The site on this Rhizobium plasmid stabilization protein posed a problem of mixed chemistry. Its largely helical surface set leucines and tyrosines among charged and polar side chains, so a binder had to cover greasy patches without stranding polar groups away from water. The binder was a nanobody, numbered here sequentially along its chain, as is the target. All structures and changes in binding were computed, and none was measured.

Target: MTYEIRYTKDALDDLDRLYTYLVQYDLALAERAYTAVQAAISSLERLPLIHRMAKGGDPALREMVIAFGTTGYVVLYRIVSDDLLTVAAIRHQREDDYR

Starting nanobody: EVQLVESGGGLVQAGDSLRLSCTASGRISSNNPMAWFRQAPGKEREFVSVIRWSSGSTDYADSVRGRFSISADSAKNTVYLQMNSLKPEDTAVYYCAVLGFELDDGGRLPLLPPHWGQGTQVTVSS

Predicted structure:
């Protein structure tokens, strides 16, 4: 079973913010981080149910943790149907919220 | 599709000033940041400066802060880099870039996001 992946505006803004921040610090690092996040999100097409449920009681909300060096990223996504999910937020692990 | 054309490079002496221009054509979002990078021979491409069209907010690499200034003219779709007090270590090819993303035809993230210009050479002699 393969899921279509859609993105909220907030998720795209999160990715832009994270990438633009890293680019100012280290372009090679920014490119590797982007590639890791893009590849991890693409894996949700086949295996969206293997990641943990998000807190708050909504069984359709899940979090994918992406290891990256000594830190990582967290992708919050919603399983909308048997063949559709929506990426809702992306954050760095040291952030306290998704914005 | 965005096309970026840099101009204004050249050979100058240490202490001189130079102004680079980057004109964007094609489809460009006013929310996408525009940036300058540079690459000296044998080194990796490094960040120089960034500006957001809508807010005008800017930032700079520490090595150029206080000497370089980025600005934008949205009526001309052009971003400028004013380089003052140039040093030999500023010698590099300078690239303009757009940092934003657009999903592909299938709604997927592209493999690599920045769109680059061809670059303009700046050479600072001592």
């Amino acid at each position: 079973m393969t899921y279509e992946i859609r993105y909220t505006k907030d998720a795209l803004d999160d990715l832009d913010r994270l990438y633009t921040y890293l680019v100012q610090y280290d372009l090679a690092l920014a490119e590797r981080a982007y590639t890791a996040v893009q590849a991890a999100i693409s894996s949700l097409e086949r295996l969206p149910l293997i990641h943990r449920m998000a807190k708050g009681g909504d069984p359709a909300l899940r979090e994918m943790v992406i290891a990256f060096g000594t830190t990582g990223y967290v992708v919050l996504y919603r399983i909308v149907s048997d063949d559709l999910l929506t990426v809702a937020a992306i954050r760095h692990q040291r952030e306290d919220d998704y914005r | 599709e965005v096309q970026l054309v840099e101009s204004g490079g050249g050979l100058v002496q240490a202490g001189d000033s130079l102004r680079l221009s980057c004109t964007a054509s094609g489809r460009i979002s006013s929310n996408n940041p525009m940036a300058w990078f540079r690459q000296a021979p044998g080194k990796e491409r490094e960040f120089v400066s960034v500006i957001r069209w809508s807010s005008g907010s800017t930032d700079y690499a520490d090595s150029v802060r206080g000497r370089f200034s980025i600005s934008a003219d949205s009526a001309k779709n052009t971003v400028y880099l004013q380089m003052n007090s140039l040093k030999p270590e500023d010698t590099a090819v300078y690239y303009c870039a757009v940092l934003g993303f657009e999903l592909d035809d299938g709604g997927r993230l592209p493999l690599l996001p920045p769109h680059w210009g061809q670059g303009t050479q700046v050479t600072v002699s001592s």

At the start, the binder's CDR3 loop lay across target Y7, L12, L15, Y19 and Y34, while framework residues met target V23, Q24 and L27. Each step altered the reference, meaning the best design so far.

## Step 1: L112→T + P113→K

L112→T + P113→K, both in CDR3, likely made the nanobody a tighter binder than the start. P113 had rested against target Y19 and Y34, whereas the lysine only grazed target E31. Position 112 stayed marginal. Elsewhere, binder P33, F47 and D59 gained contact with target T20, V23 and Q24, respectively, so the benefit may have come from a shifted pose. Both substitutions were carried forward.

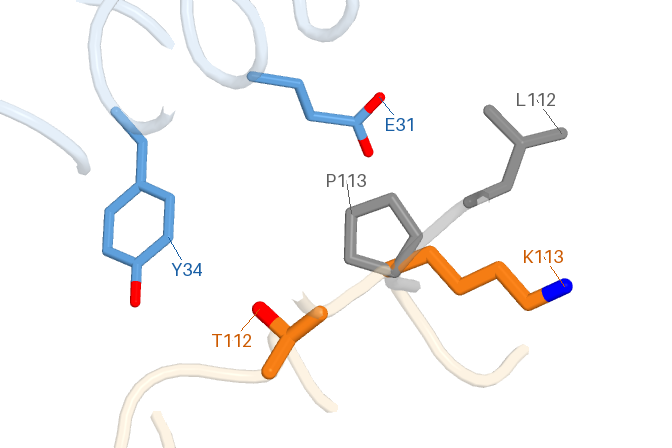
L112→T + P113→K near target E31 and Y34, with the old binder laid onto the new pose, old side chains gray, new ones orange and target residues blue. These views use one predicted model apiece and draw its polar contacts as dashes; only those that persist from model to model count as bonds in the text.

## Step 2: F101→Y + L109→V

Predicted binding dropped sharply with F101→Y + L109→V in CDR3. F101 had covered target L15, D16 and Y34, and L109 had lain against target Y7 and L15. The variant could not be placed reliably, leaving no new contacts to interpret. An added hydroxyl or a shortened side chain might each disturb this hydrophobic patch.

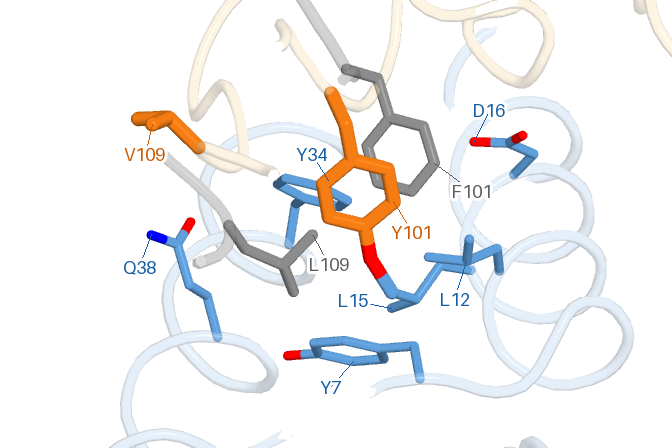
F101→Y + L109→V with target Y7, L12, L15, D16, Y34 and Q38.

## Step 3: D59→V

Expected affinity improved greatly with D59→V in CDR2. Both side chains sat against target Q24, but valine plausibly avoided the cost of partly burying a charge. Binder R52 also gained contact with target R17 and T20, and binder L99 with target L27. This design became the reference.

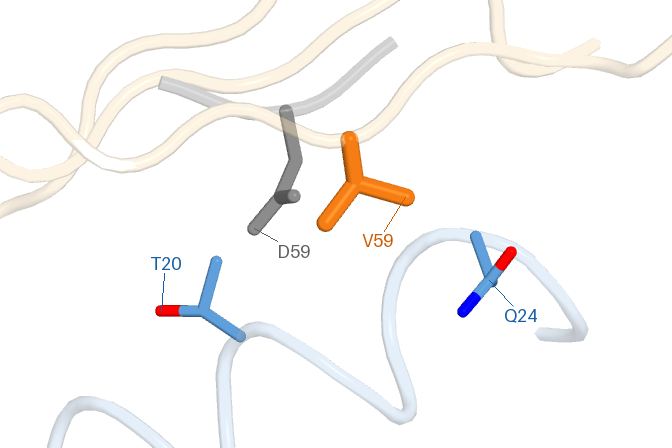
D59→V beside target T20 and Q24.

## Step 4: N31→I + L99→M

N31→I + L99→M likely made a far looser binder than the reference. In CDR1, N31 had brushed target L12 and D16, while isoleucine found no lasting contact. In CDR3, methionine kept target Y19 and V23 but lost L27, perhaps fitting that nonpolar surface less well than branched leucine. Neither substitution was kept.

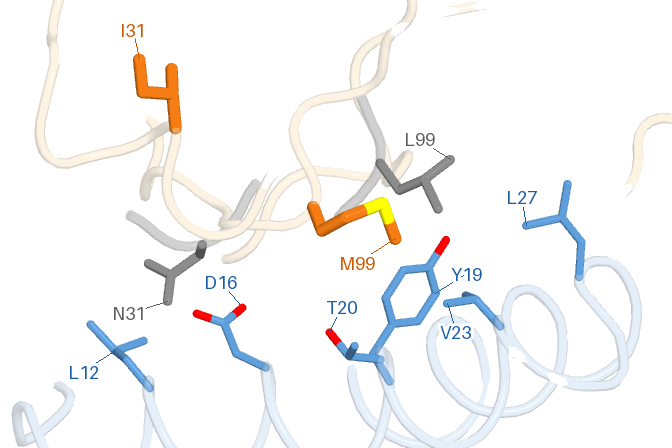
N31→I + L99→M with target L12, D16, Y19, T20, V23 and L27.

## Step 5: S30→R + P33→I

Given S30→R + P33→I in CDR1, modelled binding fell. Arginine lost the serine's faint contact with target D16. Isoleucine reached target Y19, where proline had only skimmed D16 and T20. However, binder V50 left target T20, and binder R52 lost its hydrogen bond to the backbone of target D13, suggesting that CDR2 had been displaced.

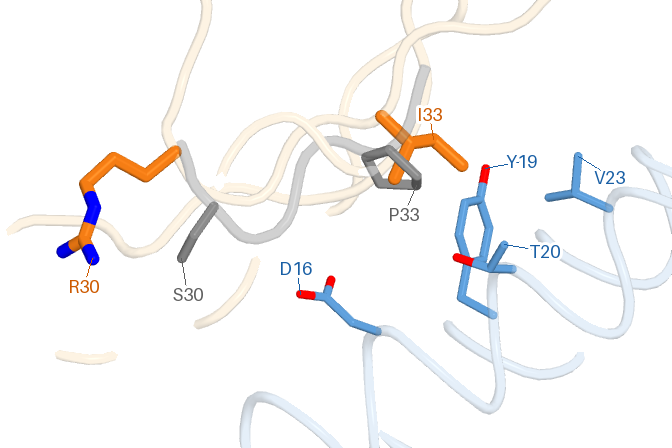
S30→R + P33→I with target D16, Y19, T20 and V23.

## Step 6: P33→K

Predicted affinity was severely compromised by P33→K alone. The lysine improved on proline's light touch, forming a salt bridge with target D16 and a hydrogen bond to target T20. Yet V50 again left T20, and R52 lost its bond to the D13 backbone and its close fit against D16. The lysine may have competed with R52 for the same acidic patch, so a new salt bridge need not be a net gain.

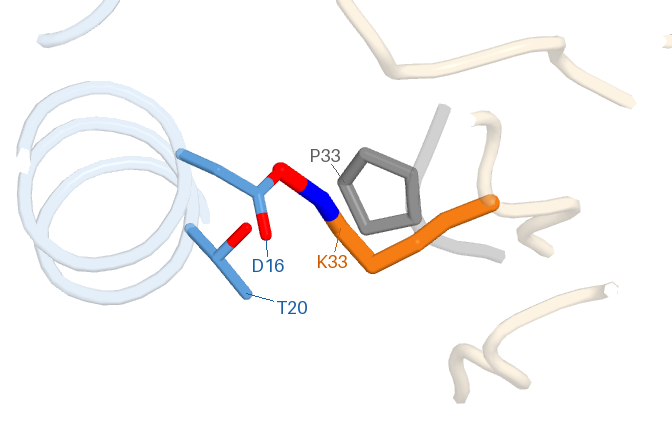
P33→K beside target D16 and T20.

## Step 7: N31→L + P33→I

N31→L + P33→I probably loosened the binder's hold considerably. Leucine stayed as peripheral to target L12 and D16 as asparagine had been. Isoleucine again reached target Y19, while V50 and R52 both lost target T20 and R52 lost its bond to D13. Every replacement of P33 had accompanied a disturbance of CDR2, suggesting that the compact proline left its neighbors room to settle.

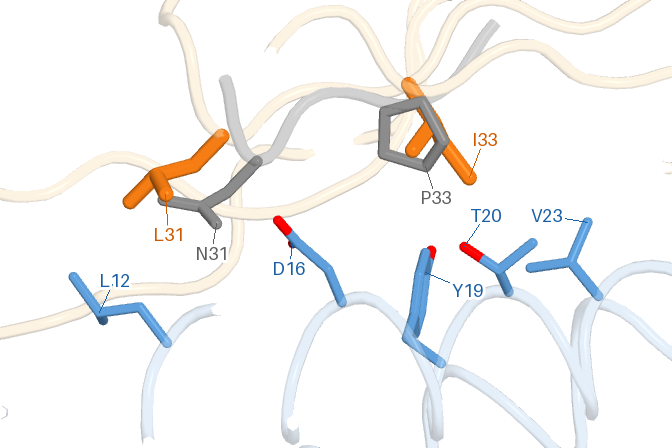
N31→L + P33→I with target L12, D16, Y19, T20 and V23.

## Step 8: S30→W + R52→Y

Computed binding dropped steeply with S30→W + R52→Y. Tryptophan formed no stable contact in place of serine's faint one. In CDR2, R52 had made salt bridges with target D13 and D16, bonded to the D13 backbone and lain along target R17 and T20. Tyrosine retained only T20, and lacked the positive charge suited to those aspartates.

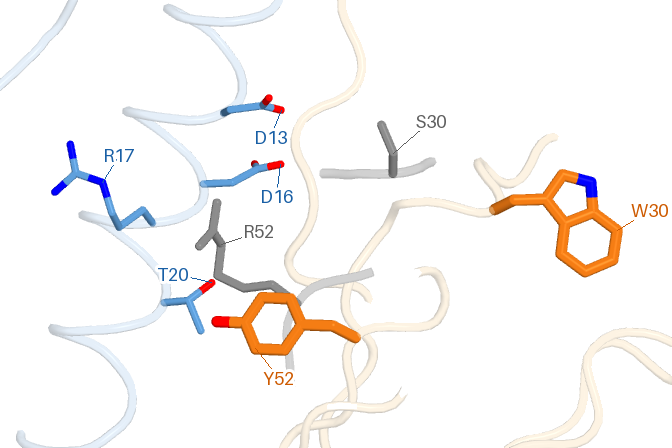
S30→W + R52→Y with target D13, D16, R17 and T20.

## Step 9: R52→N

Expected affinity was compromised by R52→N. The short, neutral asparagine only grazed target D16, R17 and T20, giving up the salt bridges and the backbone bond. As a lone substitution, it showed that the arginine mattered in the model, probably for both reach and charge.

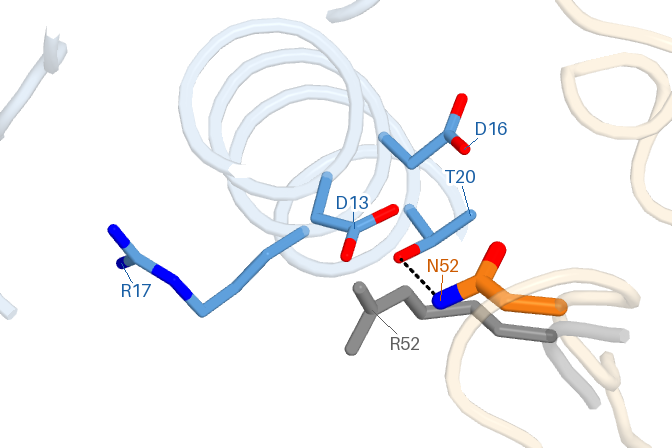
R52→N with target D13, D16, R17 and T20.

## Step 10: P110→L + L111→M

P110→L + L111→M in CDR3 likely gave a looser binder. Position 110 remained at the fringe of target Y34. L111 had spanned target Y19, E31 and Y34, but methionine held only Y34, and binder L109 lost its backbone hydrogen bond to that tyrosine. Reduced coverage at 111 was a plausible cause, though the pair could not be separated.

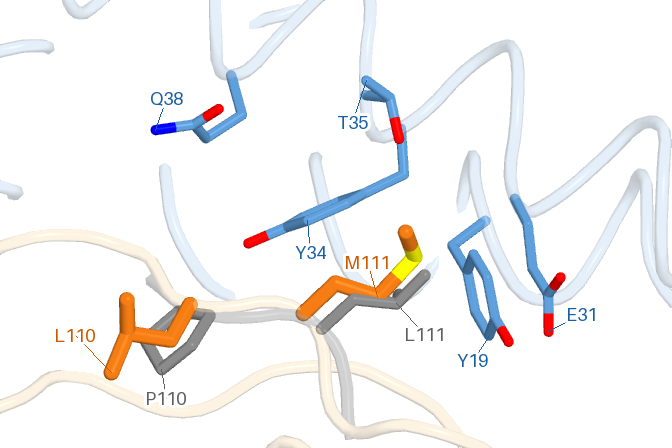
P110→L + L111→M with target Y19, E31, Y34, T35 and Q38.

## Step 11: N31→Y + P110→I

With N31→Y + P110→I, predicted binding rose. The tyrosine lay against target L12 and D16, which asparagine had only brushed, and its broad ring with a polar tip seemed suited to that mixed surface. I110 made a backbone hydrogen bond to target Y34, which proline had merely grazed. New hydrogen bonds also joined binder S54 to target D16 and the backbone of binder G100 to target Y19. Both substitutions entered the reference, sharing the credit.

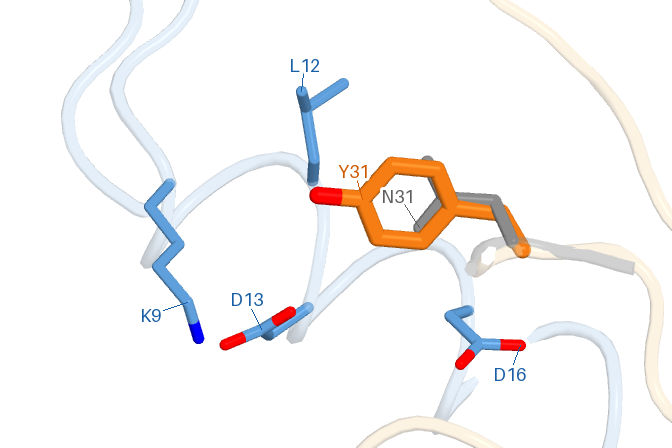
N31→Y with target K9, L12, D13 and D16.

## Step 12: Y31→N + V59→D

Modelled affinity was heavily compromised by Y31→N + V59→D, which restored the starting residues at both positions. Firm contacts with target L12 and D16 at position 31, and with target Q24 at 59, became glancing ones. R52 also lost its bond to the D13 backbone. The loss agreed with step 3 but did not isolate the tyrosine's contribution.

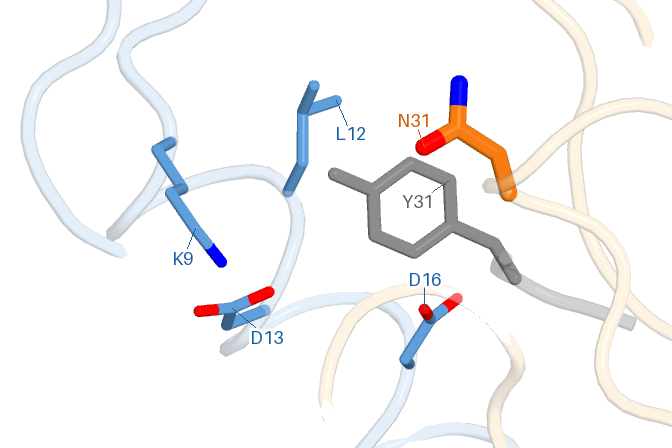
Y31→N with target K9, L12, D13 and D16.

## Step 13: I110→D

I110→D likely left the binder neither tighter nor looser. Aspartate preserved the hydrogen bond to target Y34. That bond used the binder's main chain, which probably explained why a charged side chain could stand in for a greasy one. The reference kept I110.

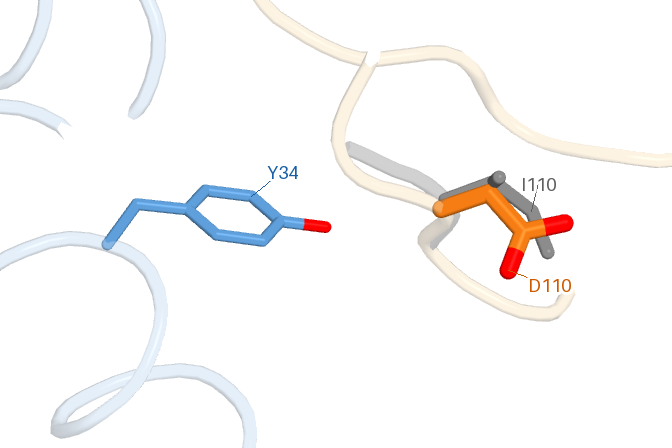
I110→D beside target Y34.

## Step 14: Y31→R + F101→S

Predicted binding fell a long way given Y31→R + F101→S. Arginine kept target L12 but lost D16, despite its complementary charge. Serine hydrogen-bonded to target Y34 but gave up the phenylalanine's contacts with L15 and D16, probably leaving a hydrophobic gap. Binder R52 and S54 also lost their polar links to D16.

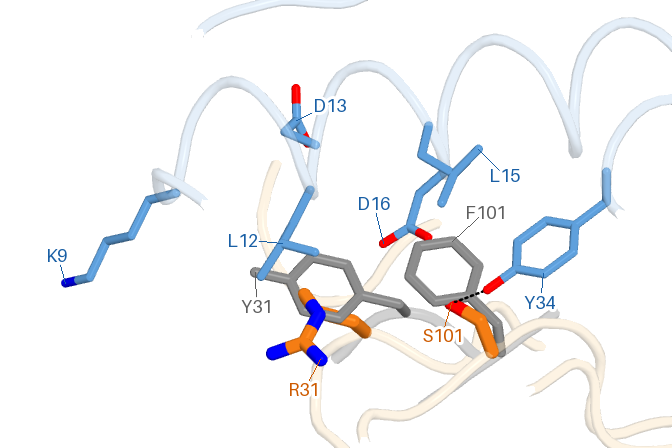
Y31→R + F101→S with target K9, L12, D13, L15, D16 and Y34.

## Step 15: R52→Y + L111→I

Expected affinity suffered badly with R52→Y + L111→I. Tyrosine touched target D16 and hydrogen-bonded to T20, but forfeited the D16 salt bridge and the D13 backbone bond. Isoleucine traded target E31 for Q38 and lost the leucine's backbone bond to Y34. Either could have contributed, although step 9 had already pointed to a cost for removing R52.

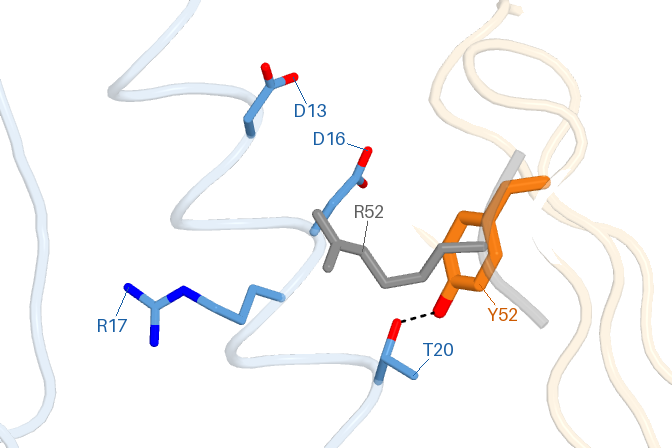
R52→Y with target D13, D16, R17 and T20.

## Step 16: S54→T + I110→L

S54→T + I110→L likely made the binder about as tight as the reference. In CDR2, threonine kept a hydroxyl and the hydrogen bond to target D16, while L110 kept the backbone bond to target Y34. The reference was unchanged.

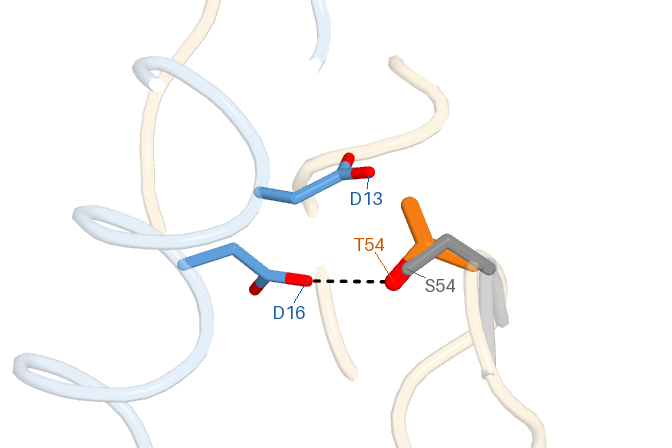
S54→T near target D13 and D16.

## What this target wants

The best design came from step 11 and carried N31→Y + D59→V + P110→I + L112→T + P113→K. It had a confidently modelled interface and was predicted to bind far better than the start.

Final nanobody: EVQLVESGGGLVQAGDSLRLSCTASGRISSYNPMAWFRQAPGKEREFVSVIRWSSGSTVYADSVRGRFSISADSAKNTVYLQMNSLKPEDTAVYYCAVLGFELDDGGRLILTKPHWGQGTQVTVSS

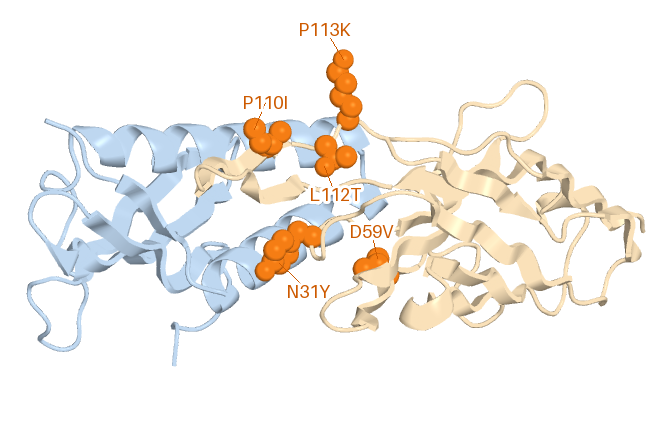
The final complex, with the target pale blue, the binder pale orange and side chains that differ from the start as orange spheres.

Around target D13 and D16, the predictions favored a long, positive arginine at binder position 52, with a small hydroxyl residue at 54 and proline left at 33. Against target Q24 they favored valine over aspartate at 59, the clearest gain from a single substitution.

They also favored hydrophobic cover from CDR3: L99 on target Y19, V23 and L27, F101 on L15 and Y34, L109 on Y7 and L15, and L111 on Y34. Tyrosine at 31 suited target L12 and D16. These preferences all came from paired substitutions and were less certain. Position 110 bonded through its backbone and accepted isoleucine, leucine or aspartate.

The changes to avoid, by these predictions, were removing R52, crowding it from position 33, returning aspartate to 59, and shrinking or reshaping the hydrophobic CDR3 anchors, even where a new polar contact appeared in exchange.